Shaping a minibinder against an AlpA family phage regulatory protein

Our starting design was a 90-residue minibinder, modelled with its second and third helices, and the loop between them, lying against an arginine-rich face of its target. That target was an AlpA family phage regulatory protein from Hyphomicrobiales. All structures and binding changes here came from computer predictions of each variant's interface, not from measurements.

The target sequence: MENAVSEAVPTETVSFCSIAETCEITSLSRPTIWRLVRDGTFPRPVALTDRRNAFVRSEVNAWLRERIESRSAPVDA

The starting binder: QEEEDEEEDRREFERILRDASPEERRRFRAWYLDVADLVKGLARQEGGEELLNAILNDDEDEVGPDNEPFQRFRRLMWRRFRRIRRRAQQ

Computed backbone of the complex, before any changes:
Amino acid sequence: MENAVSEAVPTETVSFCSIAETCEITSLSRPTIWRLVRDGTFPRPVALTDRRNAFVRSEVNAWLRERIESRSAPVDA
Amino acid sequence: QEEEDEEEDRREFERILRDASPEERRRFRAWYLDVADLVKGLARQEGGEELLNAILNDDEDEVGPDNEPFQRFRRLMWRRFRRIRRRAQQ
Repeated sequence: MENAVSEAVPTETVSFCSIAETCEITSLSRPTIWRLVRDGTFPRPVALTDRRNAFVRSEVNAWLRERIESRSAPVDA
Repeated sequence: QEEEDEEEDRREFERILRDASPEERRRFRAWYLDVADLVKGLARQEGGEELLNAILNDDEDEVGPDNEPFQRFRRLMWRRFRRIRRRAQQ
């Protein structure tokens, strides 16, 4: 009935992307990334210090997935 | 003080543009127009000041070798944007 083995709890690892890494992942320029953040269509960065900001990697990946899904779905027409 | 800094920056700006090739001037102008439009839009938004600071800090971290004309141009423009923002904030 009960598993004696402790199942590995899904560990949600929080990690960050620099703007440079984000540009590499998305193939977008820095000004474009900032424009998308300004317009509310890209996740906002997190302030790590007074002078450092970074994006949350899982949020960037989710944005990418959504974009990919949008490409393949001119559905509902 | 501030006037002297602005005049010194203006002279450096003029030197950079005077020495730049037509191709370099086009690159400088393209960058400037993109960033100026971005900065202007941010100043009017709630939370835009924080984003502006994030963008500025990120660009300063990327500047690289001081002698490269494009890097010098960008540094001068960010100083100008900061002065304009300070005056707008009163």

Throughout, target residues are labelled as such, and all others belong to the binder. At the centre of the interface, L38, L51, A54, I55 and D58 gathered around target W34. Acidic side chains formed salt bridges around this patch: D34 with target R35, D37 with target R35 and R38, D58 and E62 with target R30, and D61 with target R52. Each variant was built on the incumbent, the best design so far, and compared with it.

1. We begin with D59Y, at a helix 3 aspartate that had no lasting contact with the target. For this variant, binding was expected to be far stronger than the starting design's, and it became the incumbent. Y59 lay against target R30, D58 also packed against that arginine, and D34 met target P31. An aromatic ring offers a broad face to an arginine, which probably turned an idle position into a useful one.

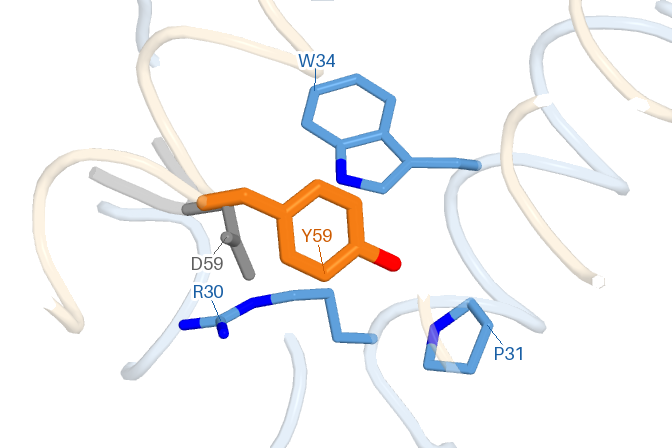
D59Y is shown with the old side chain in gray, the new one in orange, and target R30, P31 and W34 in blue. Dashes in these pictures mark polar contacts in a single prediction; a bond that most other predictions lack is treated as absent in the text.

2. Next, D34E+Y59L changed the helix 2 aspartate resting on target P31 and the tyrosine resting on target R30. The prediction, in short, was a setback. E34 kept its proline contact and formed a salt bridge with target R35, but L59 made no steady contact. D58 also lost a hydrogen bond to target W34, and E62 its packing against target R30. Removing the ring was a plausible cause, though the two mutations were not separated.

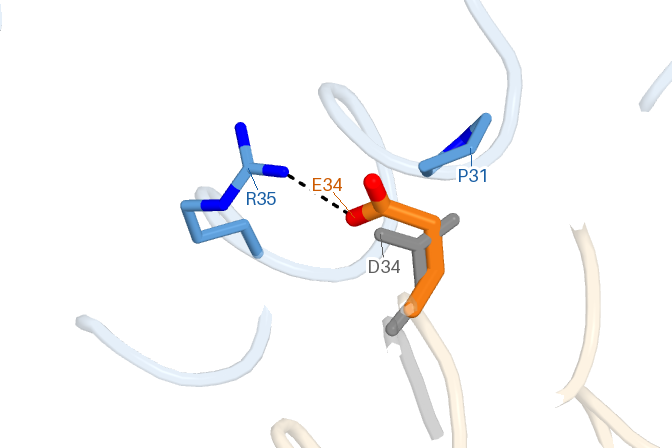
D34E is shown with target P31 and R35.

3. L42I+Q45R altered two neighbours of target R38: L42 in helix 2 leaned on it, and Q45 in the loop hydrogen-bonded to its backbone. Set against the incumbent, the variant was about equal in predicted binding, and it was not kept. Both new residues preserved those contacts, while N57 gained hydrogen bonds to target D50 and N53, and L51 traded target R44 and P45 for target W34. The replacements apparently did much the same jobs as the originals.

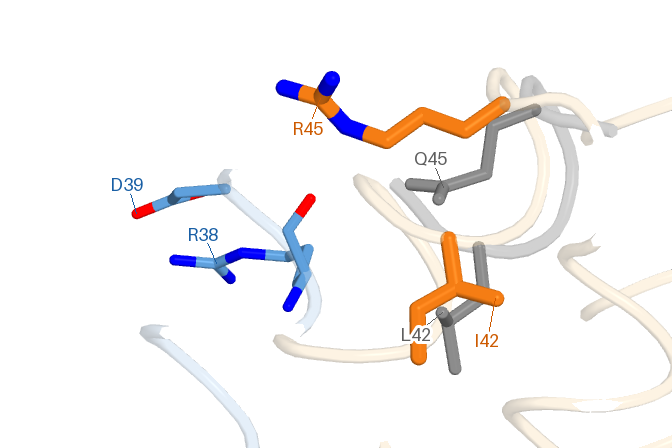
L42I+Q45R is shown with target R38 and D39.

4. In helix 3, A54D+I55M replaced an alanine touching target W34 and N53 and an isoleucine touching the same tryptophan. Computed binding afterwards was far worse than the incumbent's. The binder could not be placed reliably, so there were no new contacts to read. Burying a charge beside the tryptophan could have been costly, as could reshaping the neighbouring hydrophobic side chain.

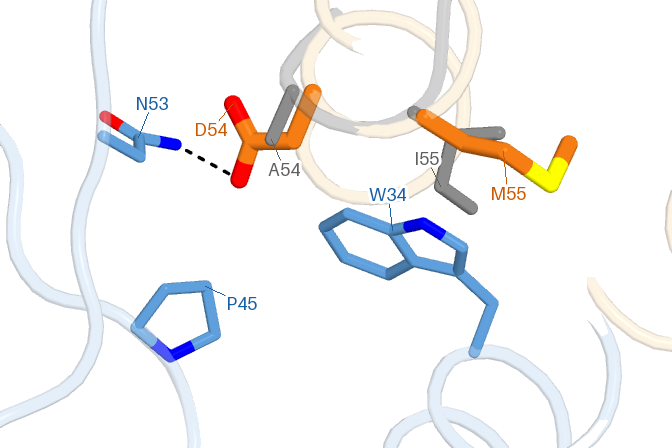
A54D+I55M is shown with target W34, P45 and N53.

5. I55F put an aromatic ring in place of the isoleucine lying against target W34. For this variant, we would have expected much weaker binding than the incumbent's, going by the prediction. No dependable arrangement of the complex emerged. Phenylalanine is hydrophobic too, but it was probably too bulky for this space.

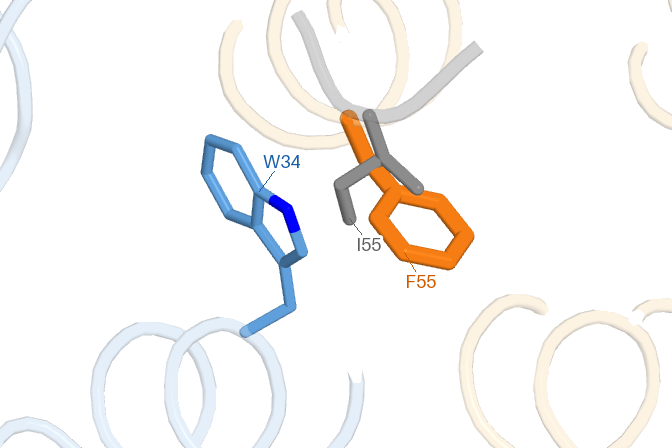
I55F is shown beside target W34.

6. Back in helix 2, L38M replaced a leucine nestled among target W34, R35 and R38. The computed verdict was a large setback. M38 still touched target W34 and R35 but no longer target R38, and L51 came away from target R44 and P45. Leucine's forked end seemed to fill this site in a way that the slimmer, more flexible methionine could not.

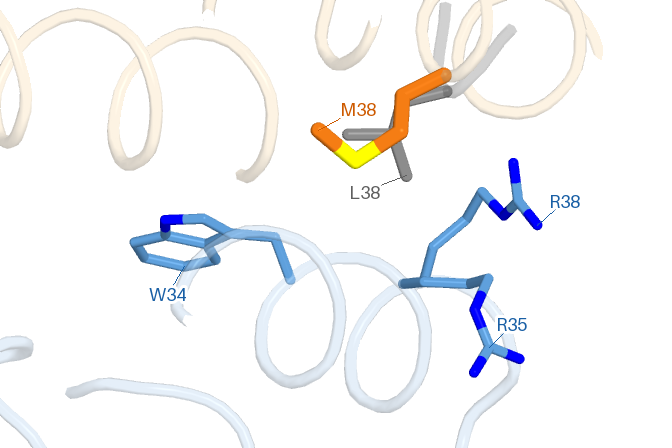
L38M is shown with target W34, R35 and R38.

7. G41A+I55V added a methyl group to a helix 2 glycine that only grazed target R38, and shortened the isoleucine on target W34. Compared with the incumbent, the variant came out far inferior in modelled binding. Its position on the target was uncertain. There may have been no room for a side chain at position 41, but this pair could not tell us which mutation was responsible.

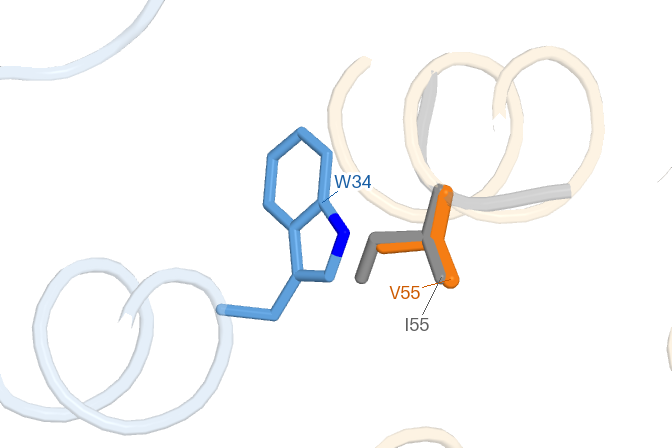
I55V is shown beside target W34.

8. A54K placed a long, positively charged side chain where alanine had met target W34 and N53. Predicted binding after this mutation was much worse than the incumbent's. Again, there was no trustworthy bound structure. Lysine probably crowded a close contact, and its charge was a poor match for a surface already rich in arginines.

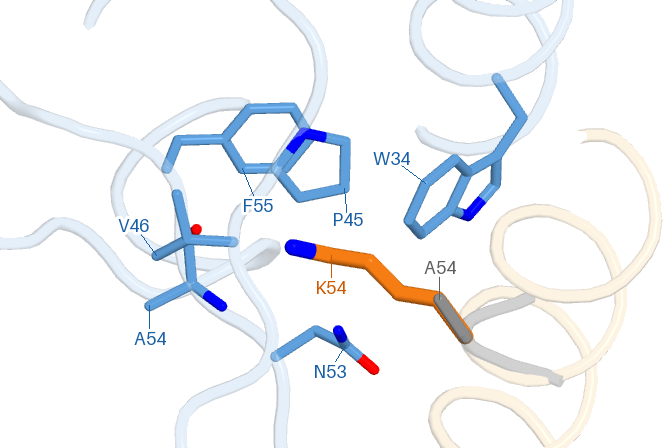
A54K, laid onto the earlier design's pose, is shown with target W34, P45, N53 and nearby residues.

9. D37E+A54F lengthened the helix 2 aspartate that held target R38 by a salt bridge and a backbone hydrogen bond, and enlarged the alanine beside target W34 and N53. Here, binding was expected to be weaker than the incumbent's. E37 kept the hydrogen bond but lost the salt bridge. F54 spread across target W34, P45, A47 and N53, and E50 paired with target R44. The added contacts apparently did not make up for the lost bridge, or for any strain from fitting the ring.

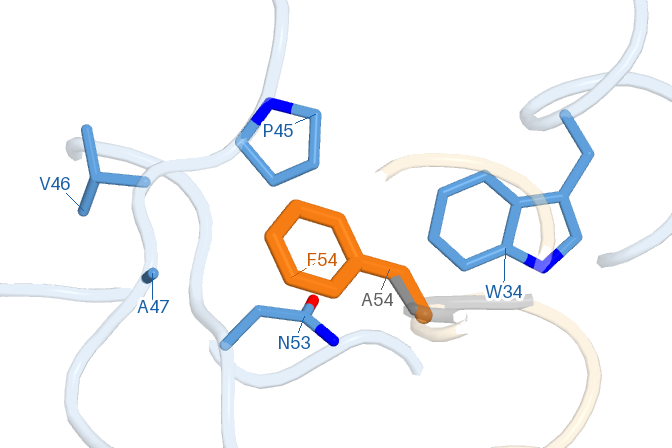
A54F is shown with target W34, P45, V46, A47 and N53.

10. D37Q put a neutral amide in place of that same aspartate bonded to target R38. In summary, it was a predicted setback. The backbone hydrogen bond survived and the salt bridge disappeared. With only one mutation involved, this pointed more directly to the value of a well-placed negative charge at position 37.

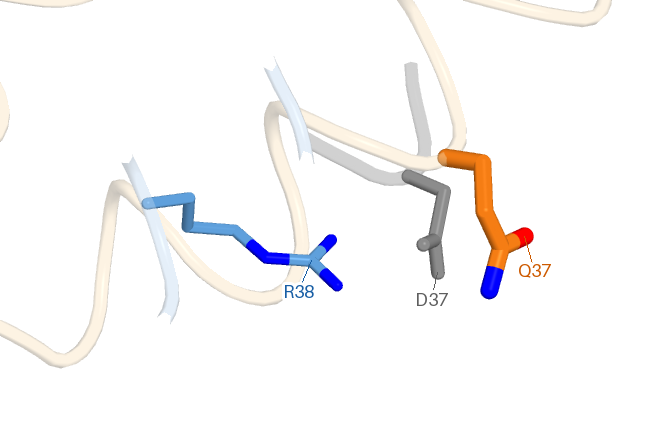
D37Q is shown beside target R38.

11. I55M now came on its own, replacing the isoleucine against target W34. Weighed against the incumbent, its computed binding was far inferior. M55 still touched the tryptophan, and N57 even gained a hydrogen bond to the backbone of target D50, so the contacts did not explain the drop. Perhaps a compact, branched side chain supported the ring better than a long, flexible one.

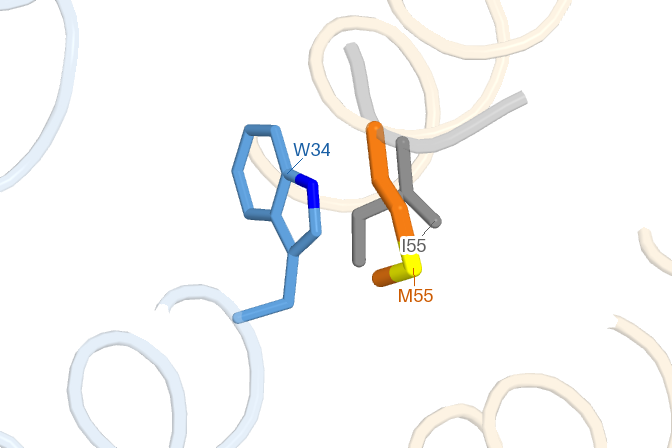
I55M is shown beside target W34.

12. L38I+D58Y changed both binding helices. L38 had touched target W34, R35 and R38, while D58 had packed against target I19, R30 and W34, making a salt bridge to the arginine and a hydrogen bond to the tryptophan. Modelled binding afterwards was far worse than the incumbent's. The complex had no reliable geometry. Tyrosine lacks aspartate's charge and needs much more room, which may have been the trouble, although the altered branching at position 38 could also have contributed.

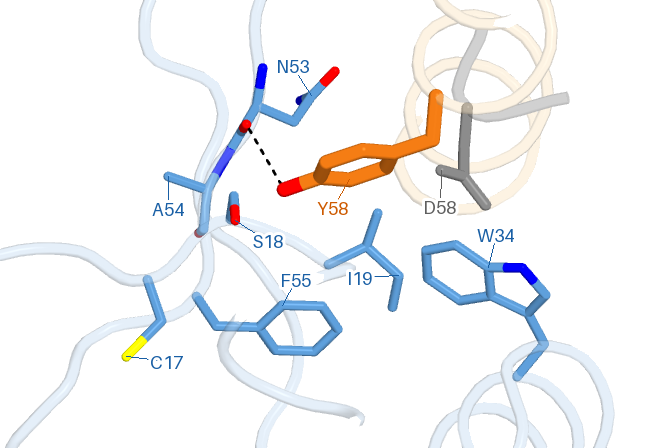
D58Y is shown with target I19, W34, N53 and nearby residues.

13. L33R introduced a charge at a helix 2 position with no persistent target contact. For this variant, expected binding was on par with the incumbent's, and the incumbent stayed. R33 did not engage the target either, though L51 exchanged target R44 and P45 for target W34 and R38. The position probably tolerated the change because it lay outside the interface.

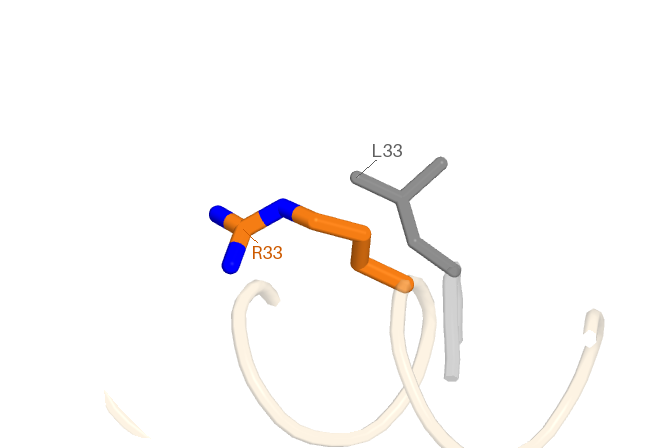
L33R is shown with no target residue close enough to be drawn.

14. D58E added one methylene to the aspartate seated among target I19, R30 and W34. The prediction amounted to a setback. E58 retained only the contact with target I19, giving up both the salt bridge and the hydrogen bond, and E62 stopped packing against target R30. Since the charge was unchanged, the likely lesson was one of reach: aspartate put its carboxylate where both partners could use it.

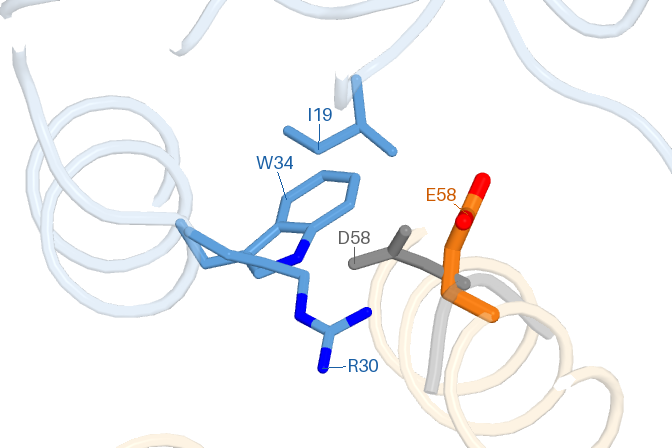
D58E is shown with target I19, R30 and W34.

15. D37E+I55M combined mutations at the aspartate paired with target R38 and the isoleucine on target W34. Placed beside the incumbent, the variant was far inferior in predicted binding. E37 only brushed its arginine, while M55 stayed on the tryptophan. I55M alone had already brought a large predicted loss, so the share due to D37E was unclear.

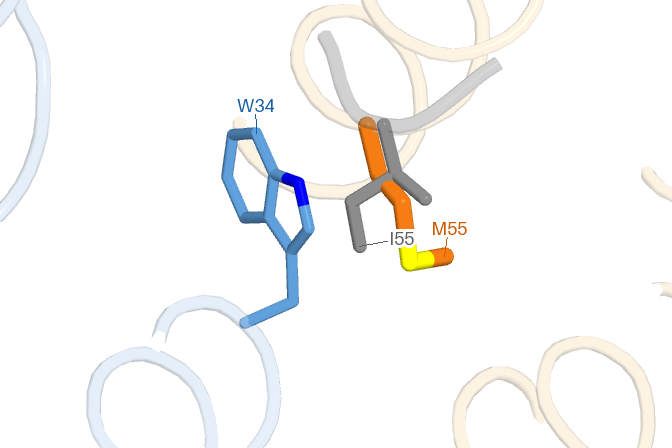
I55M is shown with target W34.

16. D34L exchanged the helix 2 aspartate resting on target P31 for a hydrophobic residue of similar shape. Computed binding after this mutation was better than the incumbent's, and D34L was carried forward with D59Y. L34 packed against target P31 and R35, and Y59 reached target W34, although E62 lost its packing against target R30. A proline ring and an arginine's hydrocarbon stem offer a nonpolar surface, which probably suited leucine better than an acid.

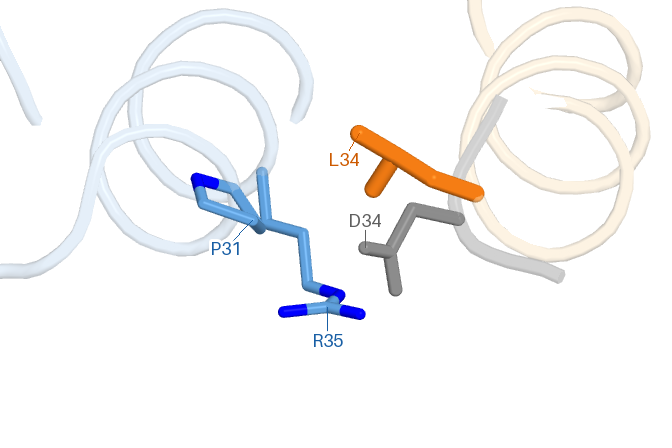
D34L is shown with target P31 and R35.

17. F28L+I55V shrank a helix 2 phenylalanine with no steady hold on the target, along with the isoleucine on target W34. For this variant, binding was expected to be stronger than the incumbent's, and both mutations were kept. L28 stayed out of contact and V55 remained on the tryptophan. A54 gained packing against target W34 and N57 a hydrogen bond to target N53, while Y59 came off target R30 and W34. Valine may have let helix 3 settle differently, but neither mutation could be credited alone. The result also cast suspicion on G41A in variant 7, although the backgrounds differed.

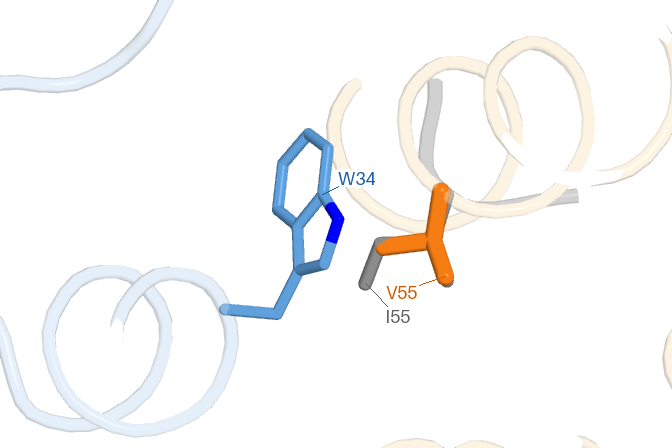
I55V is shown with target W34.

The best design overall thus carried F28L+D34L+I55V+D59Y. Its interface was modelled with confidence, and its predicted binding was far better than the starting design's.

The final binder: QEEEDEEEDRREFERILRDASPEERRRLRAWYLLVADLVKGLARQEGGEELLNAVLNDYEDEVGPDNEPFQRFRRLMWRRFRRIRRRAQQ

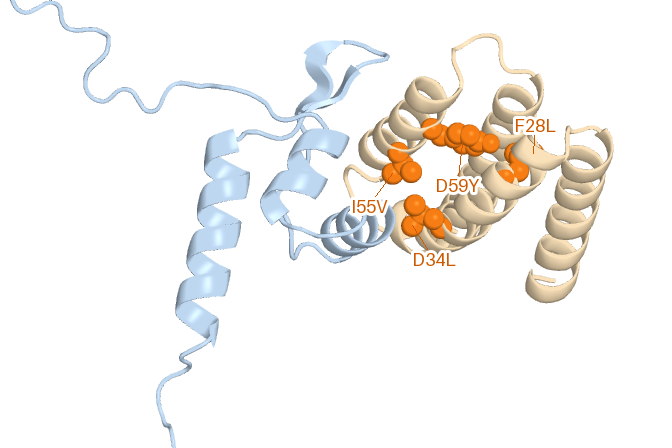
The whole final complex is shown with the target in pale blue, the binder in pale orange, and the side chains that differ from the start as orange spheres.

So what did this target want from a binder? The predictions favored a closely fitted hydrophobic centre around target W34: leucine at binder position 38, alanine at 54, and a compact, branched residue at 55, valine in the best design. Beside these, L51 covered target V37, R44 and P45, and leucine at 34 covered target P31 and R35. Tyrosine at 59 brought the largest predicted gain, although its contacts did not persist in the final model, where W31 lay against target R30.

Around that centre, the predictions favored short acids in precise places: aspartate at 37 for target R38, and aspartate at 58 for target R30 and W34. Polar residues completed the rim, with Q45 bonding to target R38 and R44, N57 to target D50 and N53, and E60 pairing with target R51. Positions 33, 42 and 45 tolerated the replacements tried. The predictions argued against methionine at 38 or 55, phenylalanine at 55, lysine at 54, removing the charge at 37, and lengthening the acid at 58. Even on this positively charged surface, they favored side chains matched to their neighbours in length and shape over negative charge for its own sake.